Engineer: The target is a bacteriophage protein: MASGDTLLAFFPPDNEPPASNYATLDTRNNHPVLDFDAVTAETALFTGILPRNYAGGGITVYIHAALSGAIAGTLGWLMAFERLSDMTMDMDADSFAADQAVTAATVPGTSGVILVLSAAVSNGANMDSIAAGEAFRLRIKRDVANDTAAGDAELIAVELKET

The starting design is a 90-residue minibinder: SYEVENVPFDESMSYGEQLAALKGMTPWNAQLVMSRLIKMLRLLDVEPGAYIRVVRDKDGKTREVTLFLRYKASGEPIELTFRRSGRNLQ

Modelled complex:
């Protein structure tokens, strides 16, 4: 299996909203989106199974989004993995690994234009040591401390590819 | 006994934002209602009408949400109701 295979994708209805500061499911021109506020660091959660054909190369995460109104500034994200392994992990006790940054980048000059941002997360501790065939959660958070675009970011997909 | 609230549509907010802002609405229920509403809005050419009605149980938890909409072409009213089946709205 060659490096770079797409492993998983998550879409806005797949979100598992936390109790507070959660991204809101919405539409833009009949596209489902998750709205992430520019001031309050809002989050979305996704549960997946790391495919059994994962070869240990690490994960590049691609976040596909547009801006609700901004035509200037930057958009950035934070990501965190949580392992849910057999016989060991307690789902009642959050154990996310440290946030991994998707460095803020300039938004398009037209608010509805899609911006795809990505960052590679190395295999091991930065992925909470998730192994092939294991369940996990992925937390996506808007990096409001380090981005500048006004208004909501409208997320349409999260794509995980083996690096 | 149930509590009933009628909340006017706010033109400055999307359907998703308005549902999330309703008193007694959990994040999960707001998302479930919105995901069902997305599917219905693709089938129906409607716009906001009178208000959103929220029915809450005695614990303040949402039991029922009704959107009072109208058809864009005729202006005729239409209601979309999402009721709790078990623990979640459907």
């Amino acid at each position: 299996m060659a490096s770079g295979d797409t492993l998983l994708a998550f879409f806005p209805p797949d979100n598992e909203p936390p109790a507070s500061n959660y991204a809101t499911l919405d539409t833009r021109n009949n596209h489902p989106v998750l709205d992430f506020d520019a001031v309050t660091a809002e989050t979305a959660l996704f549960t997946g199974i790391l495919p059994r054909n994962y070869a240990g190369g690490g994960i590049t995460v691609y976040i596909h989004a547009a801006l609700s109104g901004a035509i200037a500034g930057t958009l950035g994200w934070l990501m965190a993995f949580e392992r849910l392994s057999d016989m060991t992990m307690d789902m009642d006790a959050d154990s996310f690994a440290a946030d991994q940054a998707v460095t803020a980048a300039t938004v398009p000059g037209t608010s509805g234009v899609i911006l795809v941002l990505s960052a590679a997360v190395s295999n091991g501790a930065n992925m909470d040591s998730i192994a092939a065939g294991e369940a996990f959660r992925l937390r996506i958070k808007r990096d409001v401390a380090n981005d500048t675009a006004a208004g909501d970011a409208e997320l349409i997909a999260v794509e995980l590819k083996e690096t | 006994s149930y509590e009933v609230e009628n909340v006017p549509f706010d033109e400055s907010m999307s359907y998703g934002e308005q549902l999330a802002a309703l008193k007694g609405m959990t994040p999960w229920n707001a998302q479930l209602v919105m995901s069902r509403l997305i599917k219905m809005l693709r089938l129906l050419d409607v716009e906001p009408g009178a208000y959103i009605r929220v029915v809450r149980d005695k614990d303040g938890k949402t039991r029922e949400v009704t959107l009072f909409l109208r058809y864009k072409a005729s202006g005729e009213p239409i209601e979309l109701t999402f009721r709790r089946s078990g623990r979640n709205l459907q």

Where do they meet?

Analyst: Mainly along target residues P13 to P32, through loops and a strand. The binder's second helix supplies most contacts, with its first helix alongside. All structures and binding changes here are computed predictions, not observations.

Engineer: Take A to W at position 20 and Q to N at position 31. Binder A20 grazes target Y22 and T24; binder Q31 hydrogen-bonds to target P13 and N15 and rests against P17 and L25. Good idea or bad?

Analyst: Bad; predicted binding drops steeply from the start, our reference. No reliable pose emerges. Asparagine may fall short, or tryptophan may crowd the site.

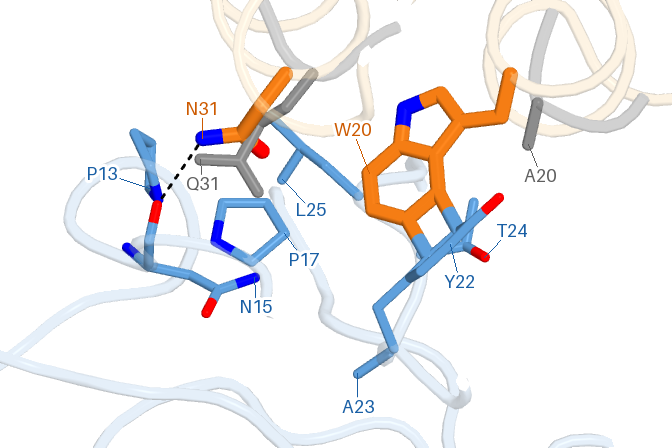
Q to N at position 31 and A to W at position 20 near target N15 and Y22, with old side chains gray, new ones orange and target residues blue. Each close-up shows one of several predicted models, with close polar atoms joined by dashes; a bond that most other predictions lack is treated as absent in the text.

Engineer: Imagine P to A at position 27 with Q to M at position 31. Binder P27 lies against target P17, A19 and Y22. How would affinity compare?

Analyst: Far lower than the reference in the model, with placement uncertain. Methionine lacks glutamine's hydrogen-bonding amide and alanine lacks proline's ring; either could matter.

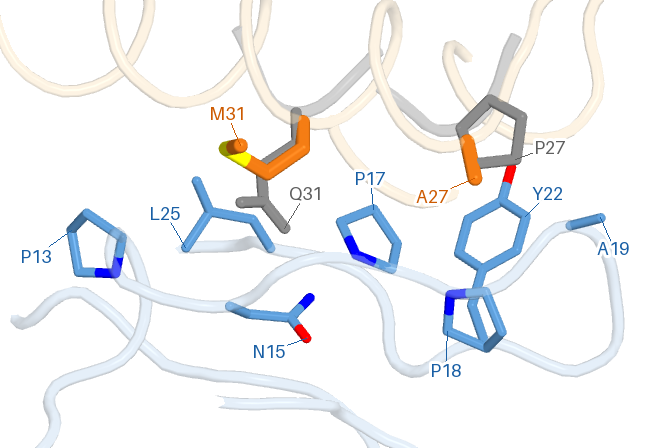
Q to M at position 31 and P to A at position 27, near target N15, P17 and Y22.

Engineer: With P to A at position 8, W to R at position 28 and G to E at position 86, is binding tightened or loosened? Of these, only binder W28 steadily touches the target, at E16 and P17.

Analyst: Greatly loosened, by the look of the prediction, with no dependable pose. Suspicion falls on position 28, though this mutant doesn't isolate it.

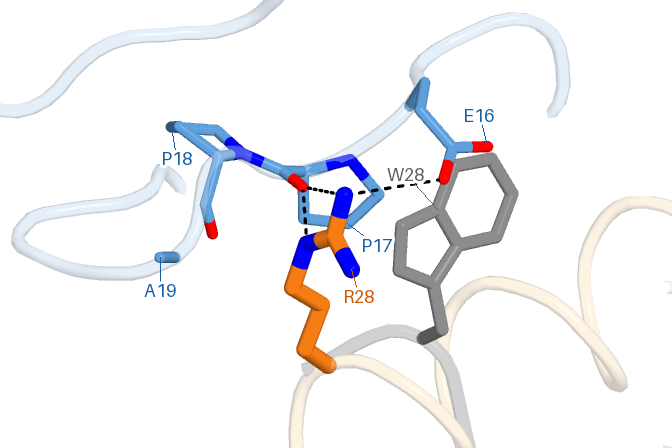
W to R at position 28, beside target E16, P17 and P18.

Engineer: How does W to R at position 28 alone alter recognition?

Analyst: Predicted recognition worsens sharply, again without a settled pose, so this swap suffices. Arginine could in principle pair with target E16, but tryptophan's broad ring against target P17 is probably worth more.

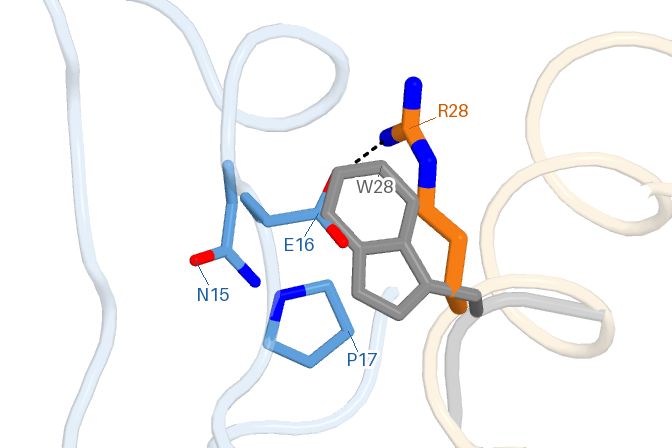
W to R at position 28, beside target N15, E16 and P17.

Engineer: Consider G to Q at position 16, P to I at position 27 and Q to F at position 31. Binder G16 skims target T24, L25 and D26. Should this mutant keep, gain or lose binding?

Analyst: It is expected to lose a great deal, and its contacts are unclear. Phenylalanine cannot supply glutamine's hydrogen bonds, one possible cause among several.

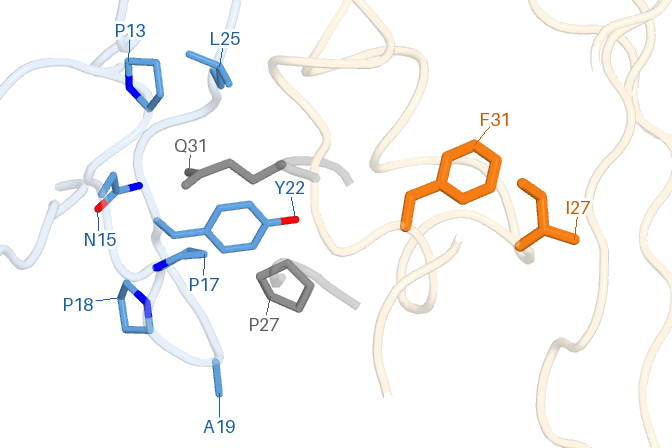
Q to F at position 31 and P to I at position 27, overlaid on the reference pose near target N15, P17 and Y22.

Engineer: Just G to Q at position 16 and P to L at position 27: good idea or bad?

Analyst: Bad; computed binding plunges and no convincing pose appears, even with binder Q31 intact. Leucine may fit poorly where compact proline sat, but either swap could be responsible.

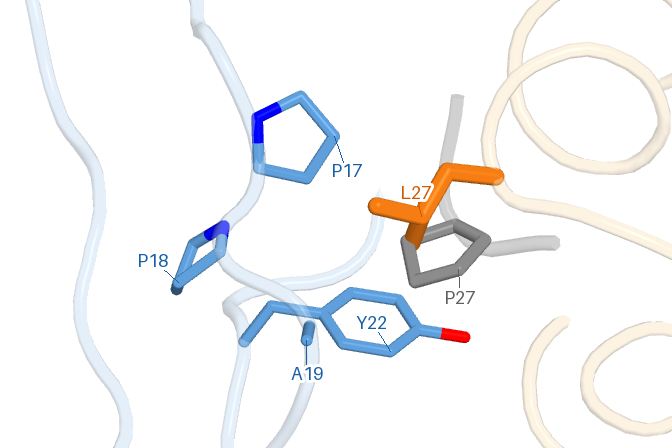
P to L at position 27, overlaid on the reference pose near target P17, A19 and Y22.

Engineer: Picture E to K at position 17, Q to H at position 31 and A to E at position 50. Binder E17 sits near target D35 and D152; binder A50 has no lasting contact. How does affinity compare?

Analyst: Predicted affinity is much higher, making this the reference. Binder K17 meets target D35 and forms a salt bridge with D152, plausibly turning repulsion into attraction. Binder H31 keeps the hydrogen bonds to the target's P13 and N15 backbone and adds packing against P13. The binder's G16 backbone bonds to target D26, while position 50 stays uninvolved. No single swap can take the credit.

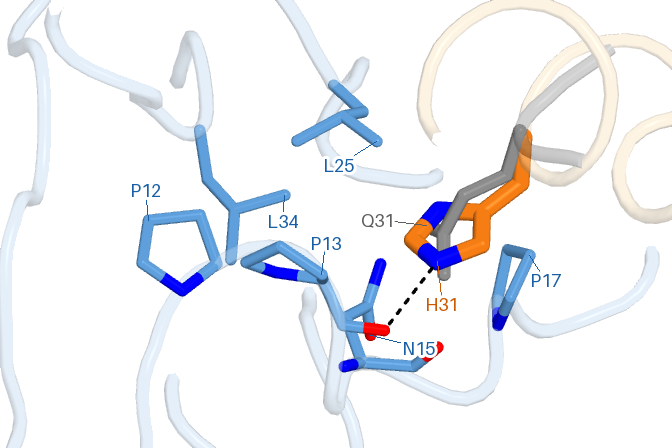
Q to H at position 31, among target P13, N15, P17 and L25.

Engineer: Binder L44, in a loop, has no regular target partner. Does L to D at position 44 tighten or loosen binding?

Analyst: Tightens it, the model suggests, and the swap carries forward. Binder D44 hydrogen-bonds to target T27 and the backbone of N29 and N30. A short carboxylate seems to suit this polar loop, where leucine offers no such bonds. Binder I38 and R42 also gain packing nearby, though hydrogen bonds to target D26 disappear.

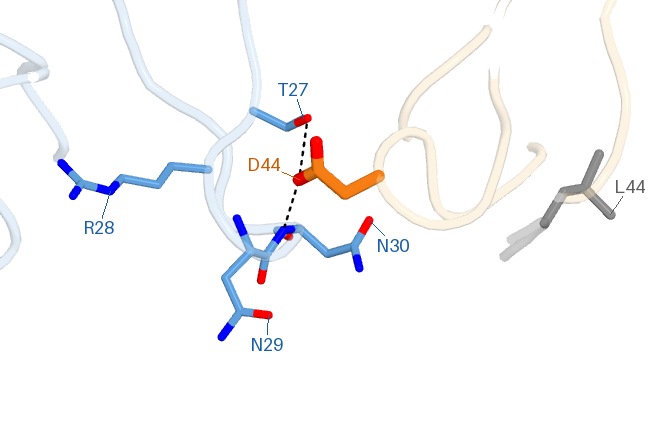
L to D at position 44 near target T27, N29 and N30, with the old binder overlaid on the new pose.

Engineer: How does reverting H to Q at position 31 alter recognition? The histidine nestles among target P13, N15, P17 and L25.

Analyst: Modelled recognition worsens, so histidine stays. Glutamine still bonds to target N15 but loses P13, and binder D44 lets go of target T27. The ring probably combines hydrogen bonding and pocket filling better.

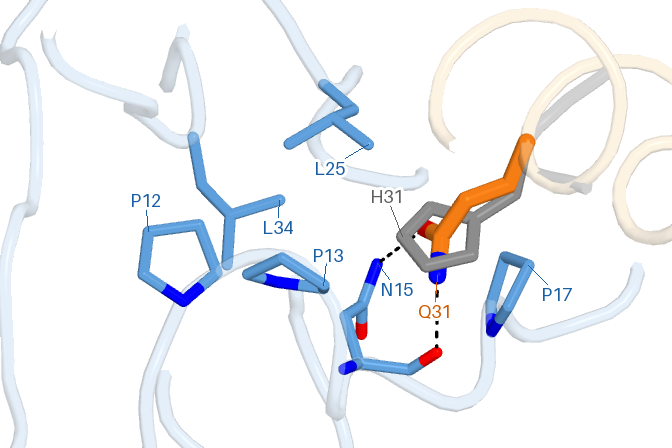
H to Q at position 31, among target P13, N15, P17 and L25.

Engineer: Would G to Q at position 16 with S to V at position 35 keep, gain or lose binding? Binder G16 only brushes target T24 and L25, and binder S35 target P13 and L25.

Analyst: A gain is predicted, and both join the reference. Binder Q16 lies against target Y22 and T24 and hydrogen-bonds to the L25 backbone; binder V35 packs against nonpolar target P13 and L25. Both may fill spare room. Since glutamine is accommodated here, the earlier losses involving it more likely came from its companion swaps.

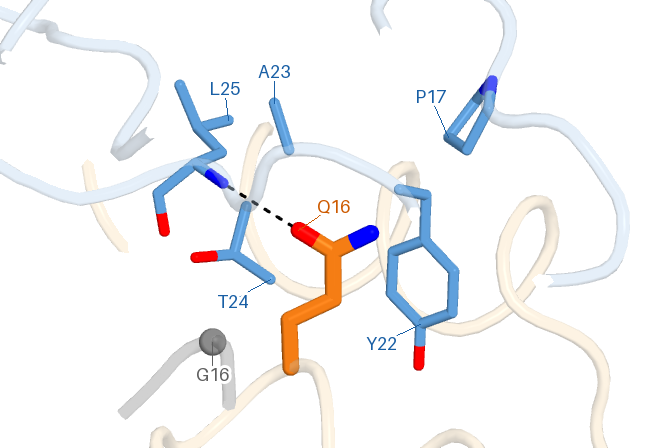
G to Q at position 16, beside target Y22, T24 and L25.

Engineer: K to W at position 17, A to L at position 20 and V to M at position 35: good idea or bad? Binder K17 now touches target Y22 and T24 and pairs with target E42; binder A20 grazes that tyrosine.

Analyst: Bad; expected binding falls heavily, with no trustworthy pose. The salt bridge becomes impossible, and three larger side chains may overfill the interface.

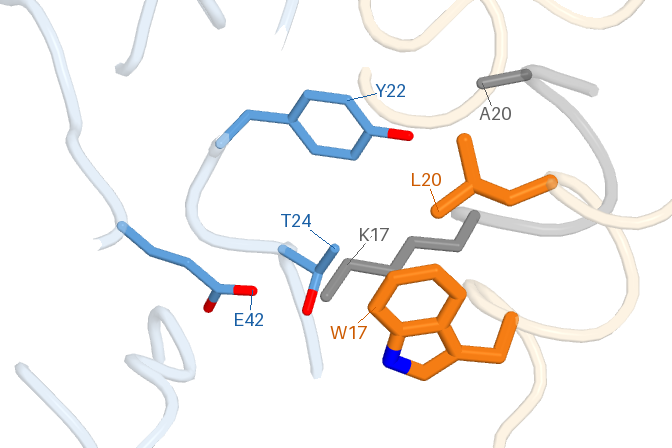
K to W at position 17 and A to L at position 20, near target Y22, T24 and E42.

Engineer: Imagine S to Q at position 14, Q to W at position 16 and P to Y at position 27. Binder S14 hardly reaches target T24, while binder Q16 and P27 both touch target Y22. How would affinity compare?

Analyst: Far below the reference, as computed, and the pose is unresolved. Two big aromatics around target Y22 may be too much.

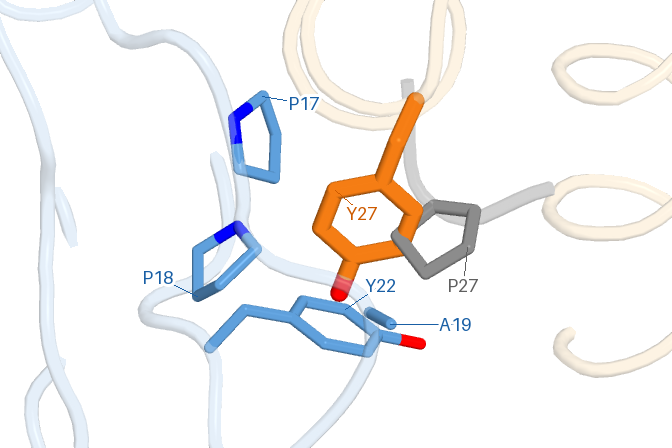
P to Y at position 27, overlaid on the reference pose near target P17, A19 and Y22.

Engineer: At those same neighbours of target Y22, do Q to V at position 16 and P to F at position 27 tighten or loosen binding?

Analyst: They loosen it greatly in the prediction. Binder V16 retains only target T24, losing the backbone hydrogen bond, and binder F27 keeps target Y22 but not A19. Binder K17's salt bridge and H31's packing against target P13 also go, suggesting that a poor local fit spreads.

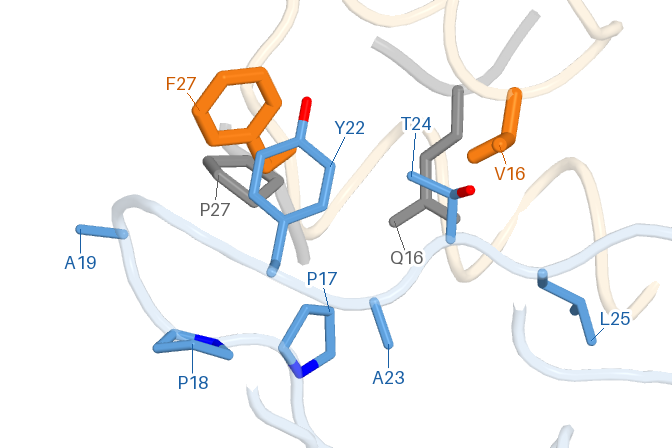
P to F at position 27 and Q to V at position 16, near target A19, Y22 and T24.

Engineer: How do K to E at position 17 and H to T at position 31 alter recognition? They replace the partners of target E42 and the P13 pocket.

Analyst: Predicted recognition is far worse, with no clear placement. Glutamate may repel the target's acidic residues, and threonine may be too short for the pocket.

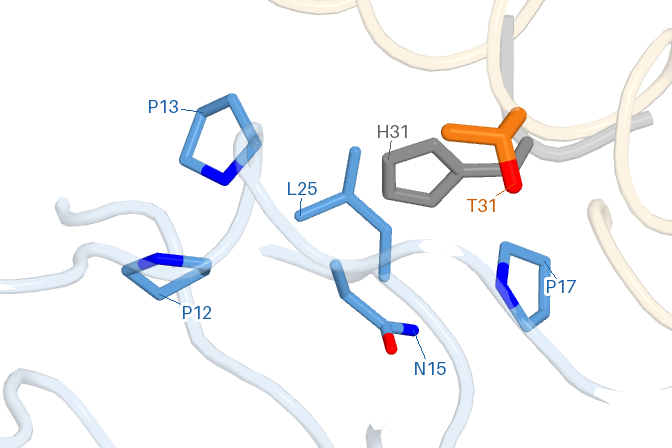
H to T at position 31, among target P13, N15, P17 and L25.

Engineer: Should A to G at position 20 with R to F at position 42 keep, gain or lose binding? Binder A20 skims target Y22; binder R42 hydrogen-bonds to target N29 and leans on N30.

Analyst: A loss is expected. Binder F42 still meets target N30 but cannot make the hydrogen bond, and binder G20 has no steady contact. Glycine may also destabilise the first helix.

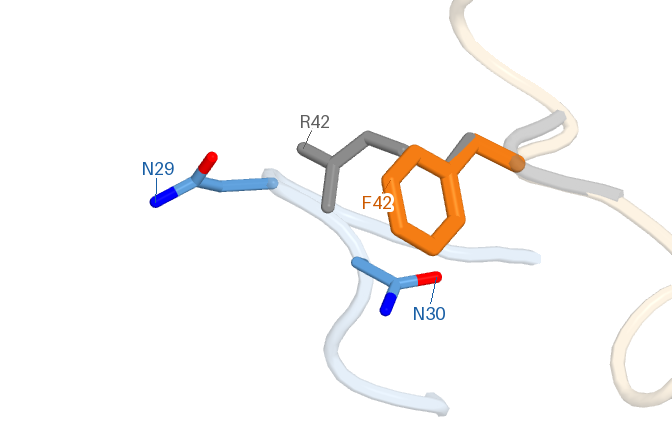
R to F at position 42, beside target N29 and N30.

Engineer: Q to S at position 16, K to V at position 17 and H to V at position 31: good idea or bad? The old side chains bond to target L25, E42, P13 and N15.

Analyst: Bad; modelled binding drops drastically, leaving no credible pose. Serine probably lacks the reach, and valine side chains offer neither charge nor hydrogen bonds.

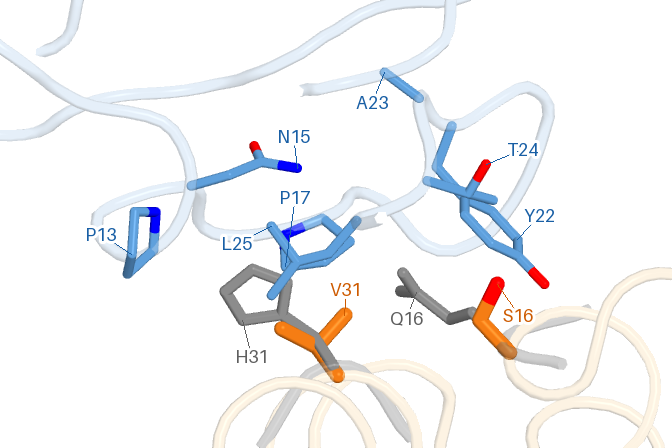
H to V at position 31 and Q to S at position 16, overlaid on the reference pose near target P13, N15 and L25.

Engineer: Suppose the only difference is L to Y at position 43, where leucine lightly touches target D26 and T27. How does affinity compare?

Analyst: It is predicted to be much lower than the reference. Binder Y43 packs against both residues, and binder D44 gains hydrogen bonds, while R42 loses its bond to target N29. These contacts don't explain so large a drop.

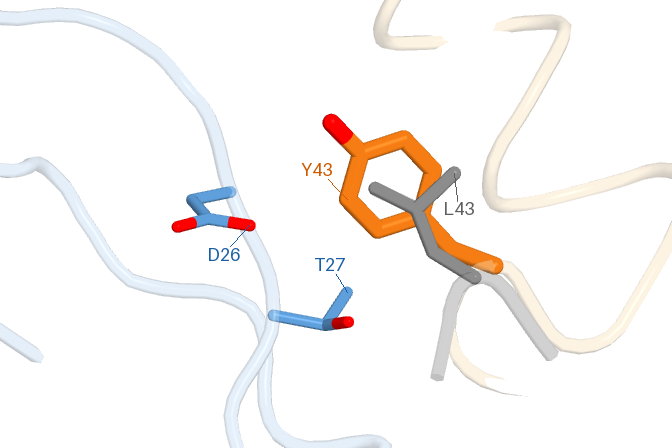
L to Y at position 43, beside target D26 and T27.

Engineer: Which design comes out best overall?

Analyst: The one carrying Q16, K17, H31, V35, D44 and E50, predicted to bind far better than the start, with a confidently modelled interface: SYEVENVPFDESMSYQKQLAALKGMTPWNAHLVMVRLIKMLRLDDVEPGEYIRVVRDKDGKTREVTLFLRYKASGEPIELTFRRSGRNLQ

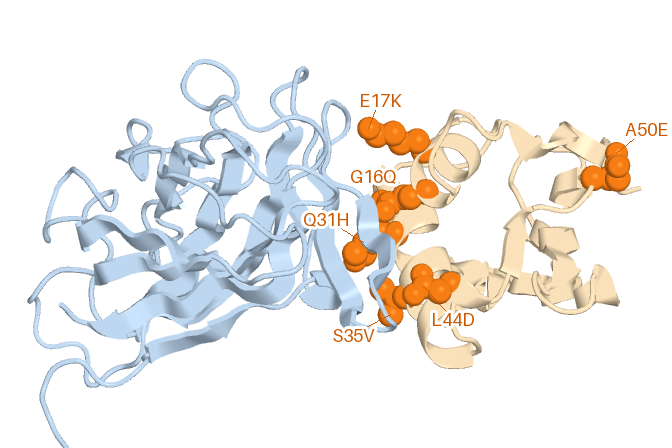
The final complex, target pale blue and binder pale orange, with side chains that differ from the start as orange spheres.

Engineer: What does this target want from a binder?

Analyst: The predictions favor a nonpolar helix face bordered by polar contacts. Binder M34, V35 and I38 cover target L25. Single swaps support tryptophan at position 28 against target P17, histidine at 31 bonding to the target backbone, and aspartate at 44 by the target's N29 loop. Combined swaps suggest, less certainly, glutamine at 16, a positive charge at 17, compact proline at 27 and hydrogen-bonding arginine at 42. Avoid arginine at 28 and tyrosine at 43, and probably an acid at 17, bulk at 20 or 27, and short or nonpolar side chains at 31.